Target, a phage integrase N-terminal SAM-like domain-containing protein from Bacillaceae: MTDEEAFKKFERDCLLRNLRPATIKYYRHELAATKNCLLEIGIDKEVVELDQEDIESLILFLKDKIKVVSINTRLRAIKSFFNYLEKNKLLYSKNPTRNIRQLRDRQ

Starting binder, a nanobody: EVQLVESGGGLVQPGGSLRLSCAASGGTFSSSIWGWFRQAPGKEREFVAAIDTSSGNTAYADSVKGRFTISADNSKNTAYLQMNSLKPEDTAVYYCAKSERGRYSDWGQGTLVTVSS

Predicted starting complex, target first:
């Protein structure tokens, strides 16, 4: 399944649950930003293909570029997306976000 | 051994356009991702644009969105960067790169772009 297909299914689920338009816009924005970040790093995977090591690499890359609060905001969107896929039996492999925790915002 | 050669740099007036090329030769490529980076004097190298030729997906730095366009021609093993509406802050050495194993590991020698009145 491609990211295009998976993102559409996720957005449709959000609409059916009557989530606020701002929440749907947030998910769309953060998932698109994640795809862009993979290209910036040079990771030739779709988001749906990421494993835990890939997400850890993404976190390390972002720590030098954006604030911790922004990293955590993105992680929450990624986690929500993968939890949706896992719950609906749409994942190719294990949920890569299962052991990923939010970063502590020091100082 | 993979070799990347950039061309098309030069001096251009603000508001002008340039098209950079990057030709790949030799070696075996394991990734479909091309990237363009740039480094201004006294600054760290920064990301400009990337394309994944297998999907057509592109990414751009915020500072160049709407002005620069990355493309590639797989039959020529060449990537391009079309730069429009150039500004003095675009002055830098531009490097092309190819990704391998999730990171940009093959780099060209760079081509100088100077935007000056």
């Amino acid at each position: 399944m491609t990211d295009e297909e998976a993102f559409k299914k996720f957005e449709r689920d959000c609409l059916l649950r009557n989530l606020r338009p701002a929440t749907i816009k947030y998910y769309r924005h953060e998932l698109a930003a994640t795809k862009n970040c993979l290209l910036e790093i040079g990771i030739d995977k779709e988001v749906v293909e990421l494993d835990q090591e890939d997400i850890e690499s993404l976190i390390l890359f972002l720590k030098d570029k954006i604030k911790v609060v922004s990293i955590n905001t993105r992680l929450r969107a990624i986690k929500s997306f993968f939890n949706y896929l896992e719950k609906n039996k749409l994942l190719y492999s294990k949920n890569p976000t299962r052991n990923i925790r939010q970063l502590r915002d020091r100082q | 051994e993979v070799q990347l050669v950039e061309s098309g740099g030069g001096l251009v007036q603000p508001g002008g356009s340039l098209r950079l090329s990057c030709a790949a030769s030799g070696g075996t490529f394991s990734s479909s991702i091309w990237g363009w980076f740039r480094q201004a004097p006294g600054k760290e190298r920064e990301f400009v644009a990337a394309i994944d030729t297998s999907s057509g997906n592109t990414a751009y730095a915020d500072s160049v969105k709407g002005r620069f366009t990355i493309s590639a021609d797989n039959s020529k093993n060449t990537a391009y960067l079309q730069m429009n509406s150039l500004k003095p802050e675009d002055t830098a050495v531009y490097y092309c790169a190819k990704s391998e194993r999730g990171r940009y590991s093959d780099w060209g020698q760079g081509t100088l772009v100077t935007v000056s009145s």

The site on the target includes a helical stretch bearing A32, K35, N36, L39, E40 and I41, a loop running from G42 to E46, and a nearby acidic patch of D51, E53 and D54. The binder approaches it with all three CDR loops and with framework residue F47. Residues are numbered sequentially along each chain, without antibody numbering. Every structure and outcome here is a computer prediction, untested by experiment. Each candidate is built from and compared with the reference, the best design so far.

Q: The first candidate changes S to R at position 31, I to R at position 33 and Y to P at position 104. In CDR1, S31 grazes target D44 and I33 rests on target L39, G42 and D44. In CDR3, Y104 lies against target I41 and G42 and hydrogen bonds to the backbone of L39. What happens?

A: Computed binding goes down sharply, and the binder cannot be placed reliably. A charge on a nonpolar surface and the loss of the tyrosine ring are both plausible causes.

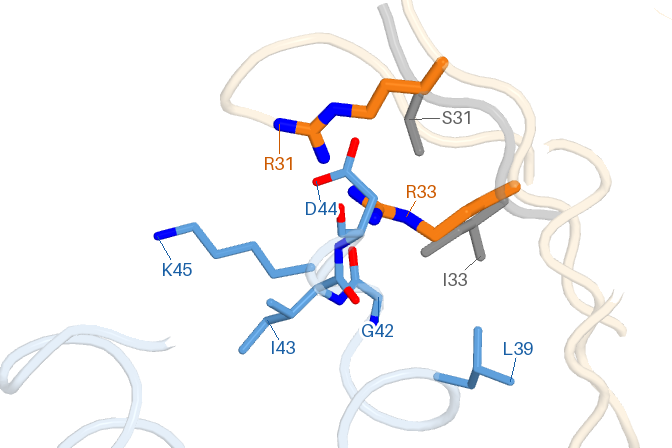
The changes I to R at 33 and S to R at 31, overlaid on the reference pose near target L39 and D44, with old side chains gray, new ones orange and target residues blue. Throughout, dashed lines are the polar contacts of just the one model drawn; the text counts only contacts that most of the models share.

Q: What about A to I at position 50, A to Q at position 59 and S to H at position 99? Both CDR2 alanines touch target L39, and A59 also meets target N36. S99, in CDR3, hydrogen bonds to the backbone of target G42.

A: The candidate badly underperforms in silico, with no trustworthy pose. Each change enlarges a small contact residue, so crowding is a likely explanation.

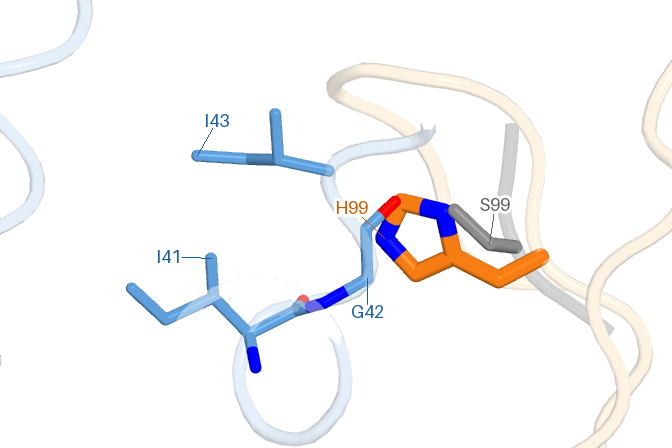
S to H at 99, overlaid on the reference pose beside target I41, G42 and I43.

Q: N57 in CDR2 only brushes target K35 and L39. How does N to H at position 57 fare?

A: Predicted binding is improved, and this becomes the reference. H57 settles against target K35, probably because a flat ring offers more surface to the hydrocarbon stem of the lysine.

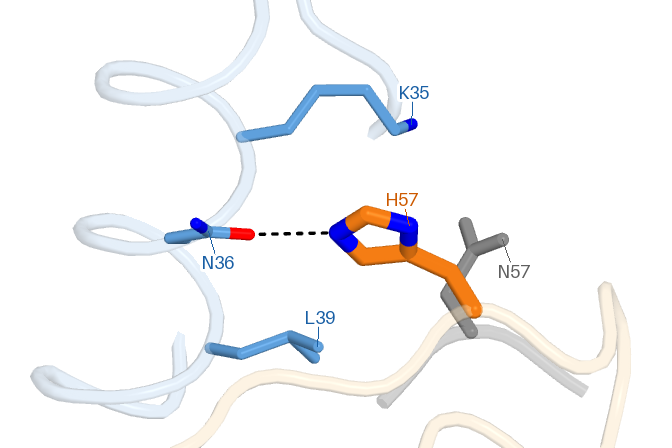
N to H at 57, with target K35, N36 and L39.

Q: D52 in CDR2 sits near another negative charge, target D44. What does D to L at position 52 do?

A: Predicted binding is essentially unchanged, so the reference stays. L52 skims target L39, D44 and E46. Removing the charge pairing is apparently not enough alone.

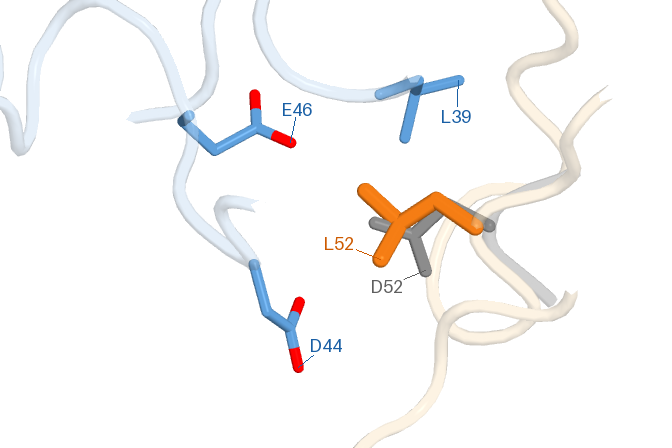
D to L at 52, with target L39, D44 and E46.

Q: Take S to Q at position 32, D to N at position 52 and S to D at position 99. S32 in CDR1 hydrogen bonds to target D44, D52 lies near that same acid, and S99 bonds to the backbone of target G42. What follows?

A: The set is expected to hurt greatly, and no dependable pose emerges. Position 52 has already tolerated losing its charge, so suspicion falls on the others, especially a new acid beside the target's D44 loop.

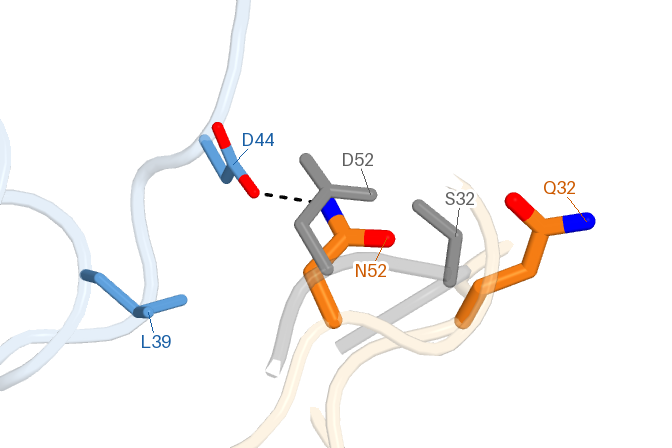
D to N at 52 and S to Q at 32, with target L39 and D44.

Q: H57 leans on target K35. How does H to K at position 57 compare?

A: It is inferior by the score and is dropped. K57 still touches target K35, but brings two positive charges together, which probably costs something in this setting.

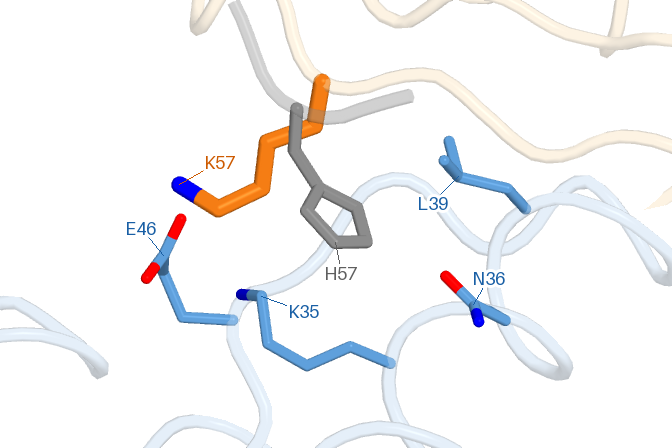
H to K at 57, with target K35, N36, L39 and E46.

Q: G102 in CDR3 makes faint contact with target I41, G42 and I43. What comes of G to R at position 102?

A: Computed binding hardly moves, and the change is not kept. R102 lies along target I43 and E53 and forms salt bridges with target D51, E53 and D54. The nearby positive charge of target K45, or the cost of stripping water from these charges, may cancel the gain.

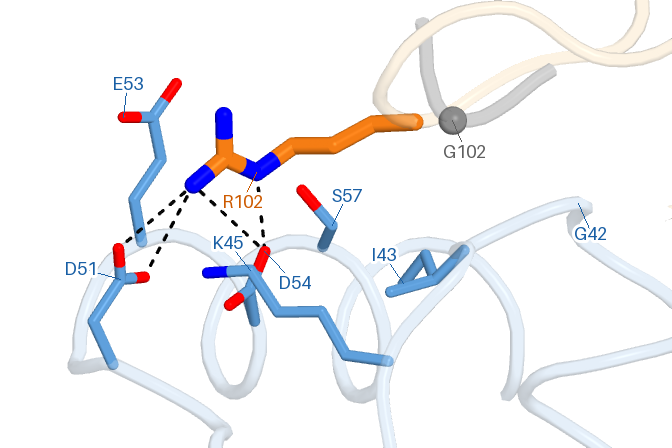
G to R at 102, with target I43, K45, D51, E53 and D54.

Q: Consider S to N at position 32, D to S at position 52 and Y to V at position 104. S32 bonds to target D44, D52 sits near it, and Y104 spans target L39, I41 and G42. What is the effect?

A: Predicted binding is greatly reduced, and the pose becomes uncertain. Valine cannot supply tyrosine's reach or hydroxyl, which may matter, though its effect is not isolated.

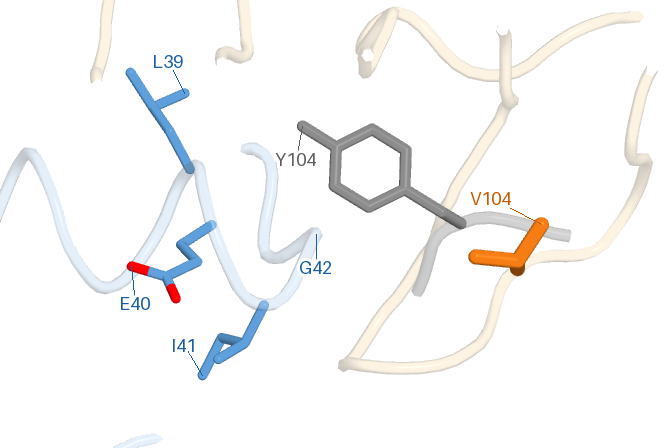
Y to V at 104, with target L39, E40, I41 and G42.

Q: Another candidate has S to E at position 30, S to G at position 32 and T to I at position 58. S30 in CDR1 grazes target D44, S32 bonds to it, and T58 in CDR2 brushes target N36 and L39. Where does it land?

A: It is about level in silico, so the reference stands. E30 and G32 make no lasting contact with the target, and I58 stays as marginal as the threonine. The S32 hydrogen bond therefore looks dispensable.

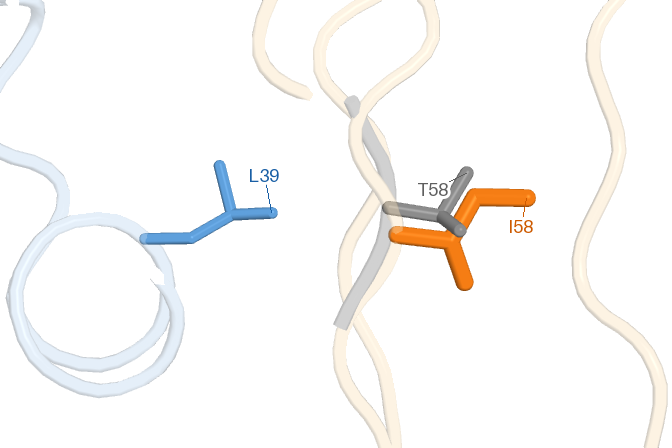
T to I at 58, with target L39.

Q: What of S to L at position 32, H to T at position 57 and Y to N at position 104? The old residues meet target D44, target K35 and the target's L39 to G42 stretch, respectively.

A: Computed binding falls steeply, leaving no credible pose. Two contacting rings vanish together, and either loss could be responsible, as could the bulkier L32.

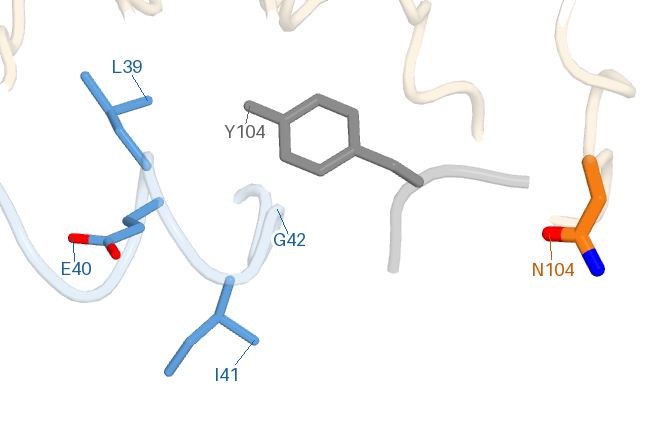
Y to N at 104, overlaid on the reference pose beside target L39, E40, I41 and G42.

Q: S31 lightly touches target D44. What does S to T at position 31 bring?

A: It is expected neither to help nor to hurt, and is not adopted. T31 hydrogen bonds to target D44, but a bond at this presumably exposed edge may be worth little more than one to water.

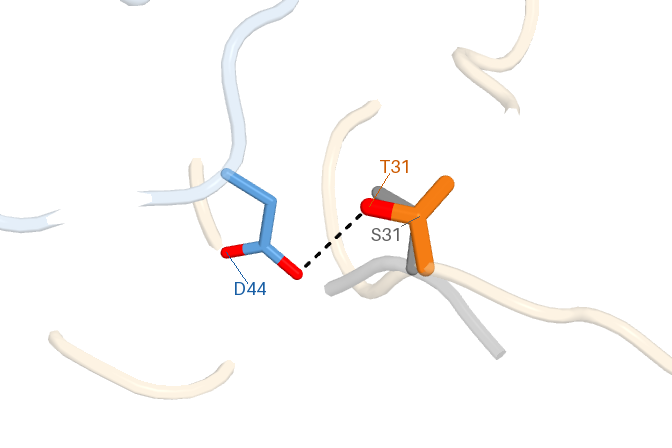
S to T at 31, with target D44.

Q: Now combine S to R at position 31, I to F at position 33 and G to T at position 102. S31 grazes target D44, I33 covers target L39, G42 and D44, and G102 skims target I41 to I43. What results?

A: Predicted binding is about the same, and the reference holds. R31 forms salt bridges with target D44 and E49, F33 adds target I43 and a backbone hydrogen bond to D44, and T102 remains peripheral. Binder R101 and R103 gain backbone bonds to the target loop, although R101 also nears the positive target K45. The contacts do not explain the lack of gain. Since R31 is tolerated here, R33 or P104 more likely undid the first candidate.

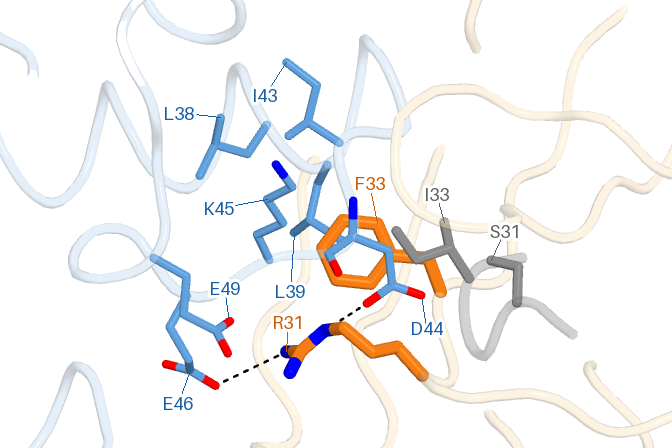
I to F at 33 and S to R at 31, with target L39, I43, D44 and E49.

Q: Suppose D to L at position 52, H to W at position 57 and G to R at position 102 come together. D52 neighbors target D44, H57 rests on target K35, and G102 brushes target I41 to I43. How do they do?

A: The candidate outperforms in silico, and all three changes enter the reference. W57 spreads over target A32, K35 and L39 and hydrogen bonds to N36. L52 meets target L39 as binder I33 leaves it, and R102 bridges to the acidic patch. L52 and R102 were each neutral alone, so the broad tryptophan ring is a likely contributor, but the gain may need the combination.

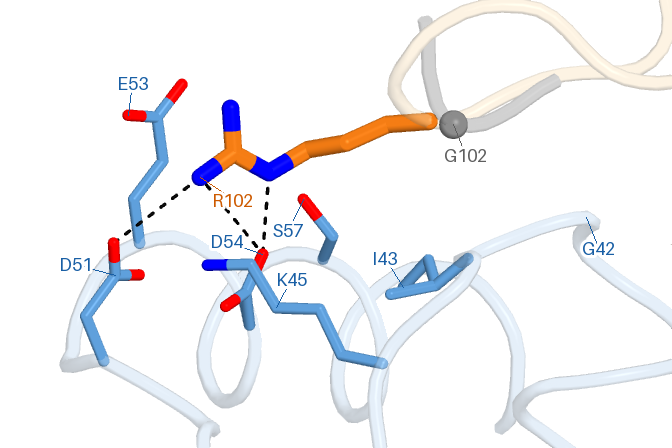
G to R at 102, with target I43, K45, D51, E53 and D54.

Q: L52 now touches target L39, W57 covers the target helix, and R102 pairs with the acidic patch. What happens with L to R at position 52, W to K at position 57 and R to G at position 102?

A: By the score it is roughly a tie, and the reference remains. G102 gives up its salt bridges, while K57 keeps only target K35 and L39. R52 touches target L39, K45 and E46 and bridges to target D44, E46 and E49, which may make up for those losses.

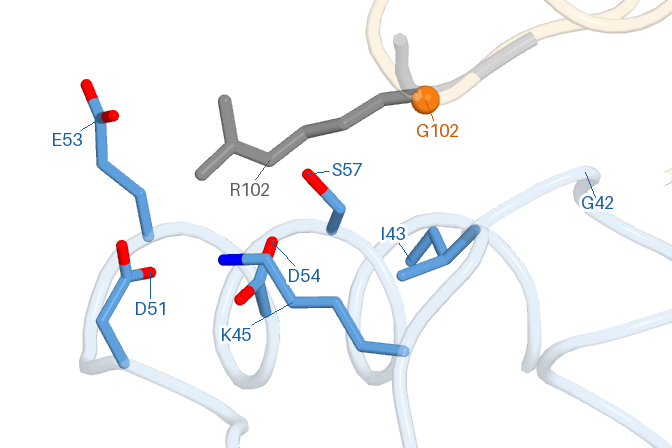
R to G at 102, with target I43, D51, E53 and D54.

Q: And W to K at position 57, S to R at position 99 and R to G at position 102? W57 lies on the target helix, S99 bonds to the backbone of target G42, and R102 reaches the acidic patch.

A: This is far inferior by the score, with no reliable placement. Arginine may be too large for position 99, although the R52 that accompanied K57 and G102 before is also missing.

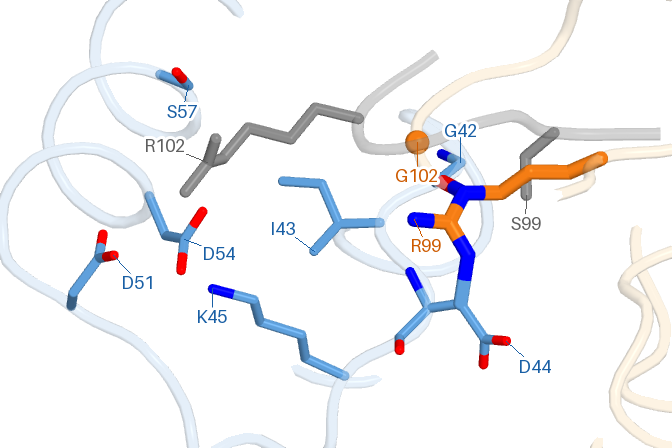
R to G at 102 and S to R at 99, with target G42, D44, D51 and D54.

Q: S31 still grazes target D44. How does S to T at position 31 behave in the current reference?

A: Predicted binding is again unchanged, and serine stays. This time T31 merely brushes target D44, suggesting that its earlier hydrogen bond was incidental.

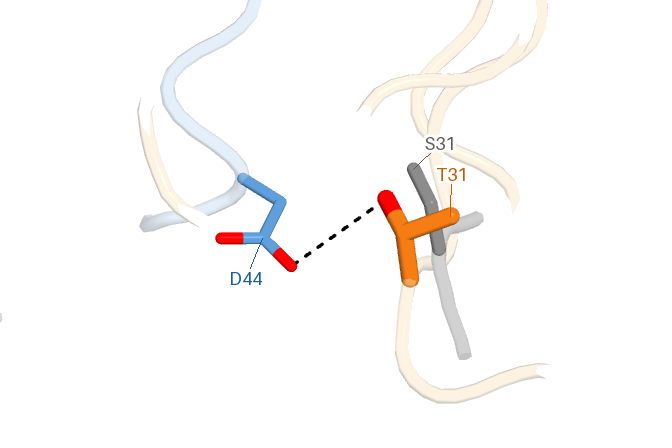
S to T at 31, with target D44.

Q: Within CDR3, try S to N at position 99, R to M at position 102 and R to G at position 103. S99 bonds to target G42, R102 pairs with the acidic patch, and R103 skims target I41 and G42. What is the outcome?

A: Computed binding goes down heavily, and no convincing pose is found. The loop loses two positive charges near an acidic surface. It also loses S99, as have several candidates with this outcome, which suggests that there is little room at that position.

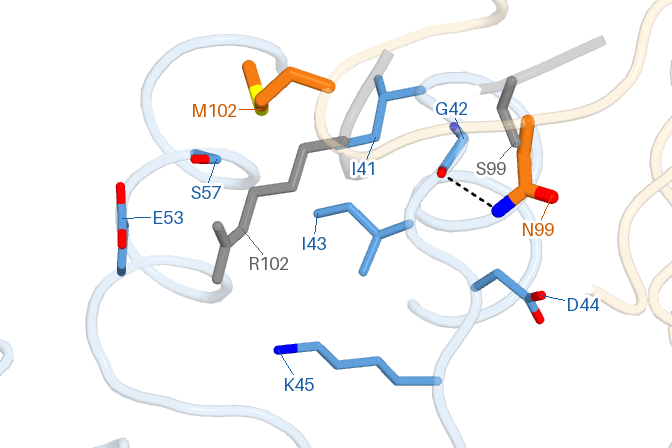
R to M at 102 and S to N at 99, with target G42, I43, D44 and E53.

Q: I33 rests on target G42 and D44, whereas W34 in CDR1 and S105 in CDR3 make no consistent target contact. What about I to V at position 33, W to M at position 34 and S to A at position 105?

A: The candidate is superior by the score and becomes the reference, with all three changes. V33 touches target L39 as well as G42 and D44, while M34 and A105 stay off the target. Binder L52 shifts from target L39 to D44, S99 moves its hydrogen bond from target G42 to D44, and S32 loses a backbone bond to target D44. The loops may be seated better, but no single change can be credited.

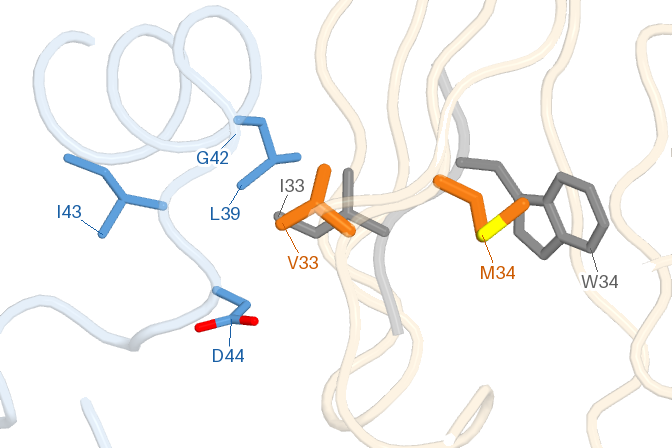
I to V at 33 and W to M at 34, with target L39, G42, I43 and D44.

Q: What follows from S to R at position 32, R to Y at position 103 and Y to E at position 104? S32 grazes target D44, R103 shares a backbone hydrogen bond with target G42, and Y104 lies on target I41 and G42 while bonding to the backbone of L39.

A: Predicted binding is reduced, so the changes are discarded. E104 leaves the target, and Y103 takes over the old tyrosine's contacts. R32 bonds to target D44 and bridges to E49, but binder R101 and S99 lose their bonds to target D44. The substitute tyrosine may preserve the pose at the price of a shifted CDR3.

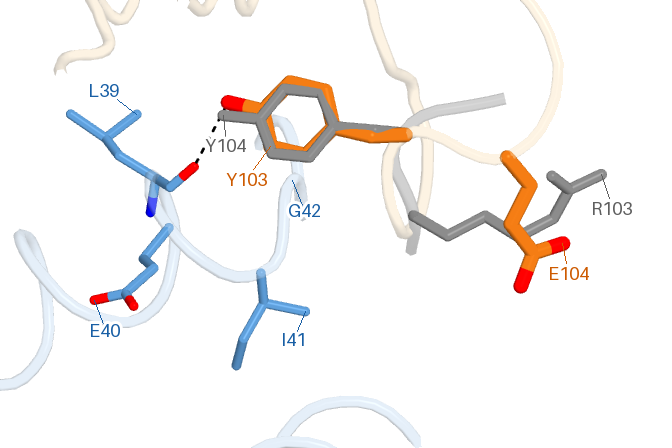
R to Y at 103 and Y to E at 104, with target L39, E40, I41 and G42.

The best design overall carries V33, M34, L52, W57, R102 and A105. Its modelled interface is confident, and its predicted binding is far better than that of the start.

Its sequence: EVQLVESGGGLVQPGGSLRLSCAASGGTFSSSVMGWFRQAPGKEREFVAAILTSSGWTAYADSVKGRFTISADNSKNTAYLQMNSLKPEDTAVYYCAKSERRRYADWGQGTLVTVSS

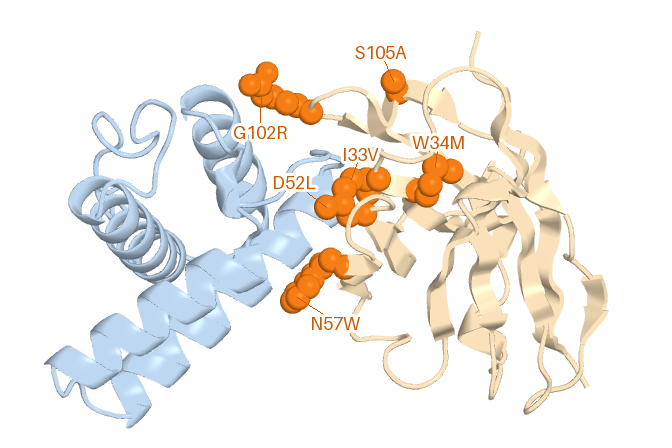
The final complex, with the target pale blue, the binder pale orange and the side chains that differ from the start as orange spheres.

For this target, the predictions favor a snug fit around its L39 and its G42 to D44 loop. On the binder, that means a nonpolar residue such as valine at 33, a small serine at 99, and a tyrosine at 104 that covers target I41 and G42 and bonds to the backbone of L39. The best design also keeps alanines at 50 and 59 against target L39, F47 against target E40, and backbone bonds from R101 and R103 to the target loop. A ring at 57 suits the helix around target K35, with tryptophan favored in the company of L52 and R102.

The predictions give little reward for extra salt bridges or edge hydrogen bonds alone, and binder positions 30, 31 and 58 look permissive. They argue against lysine at 57 without compensation elsewhere. They also disfavor enlarging 99, replacing the tyrosine at 104 and putting a charge at 33, although those changes were only tested alongside others.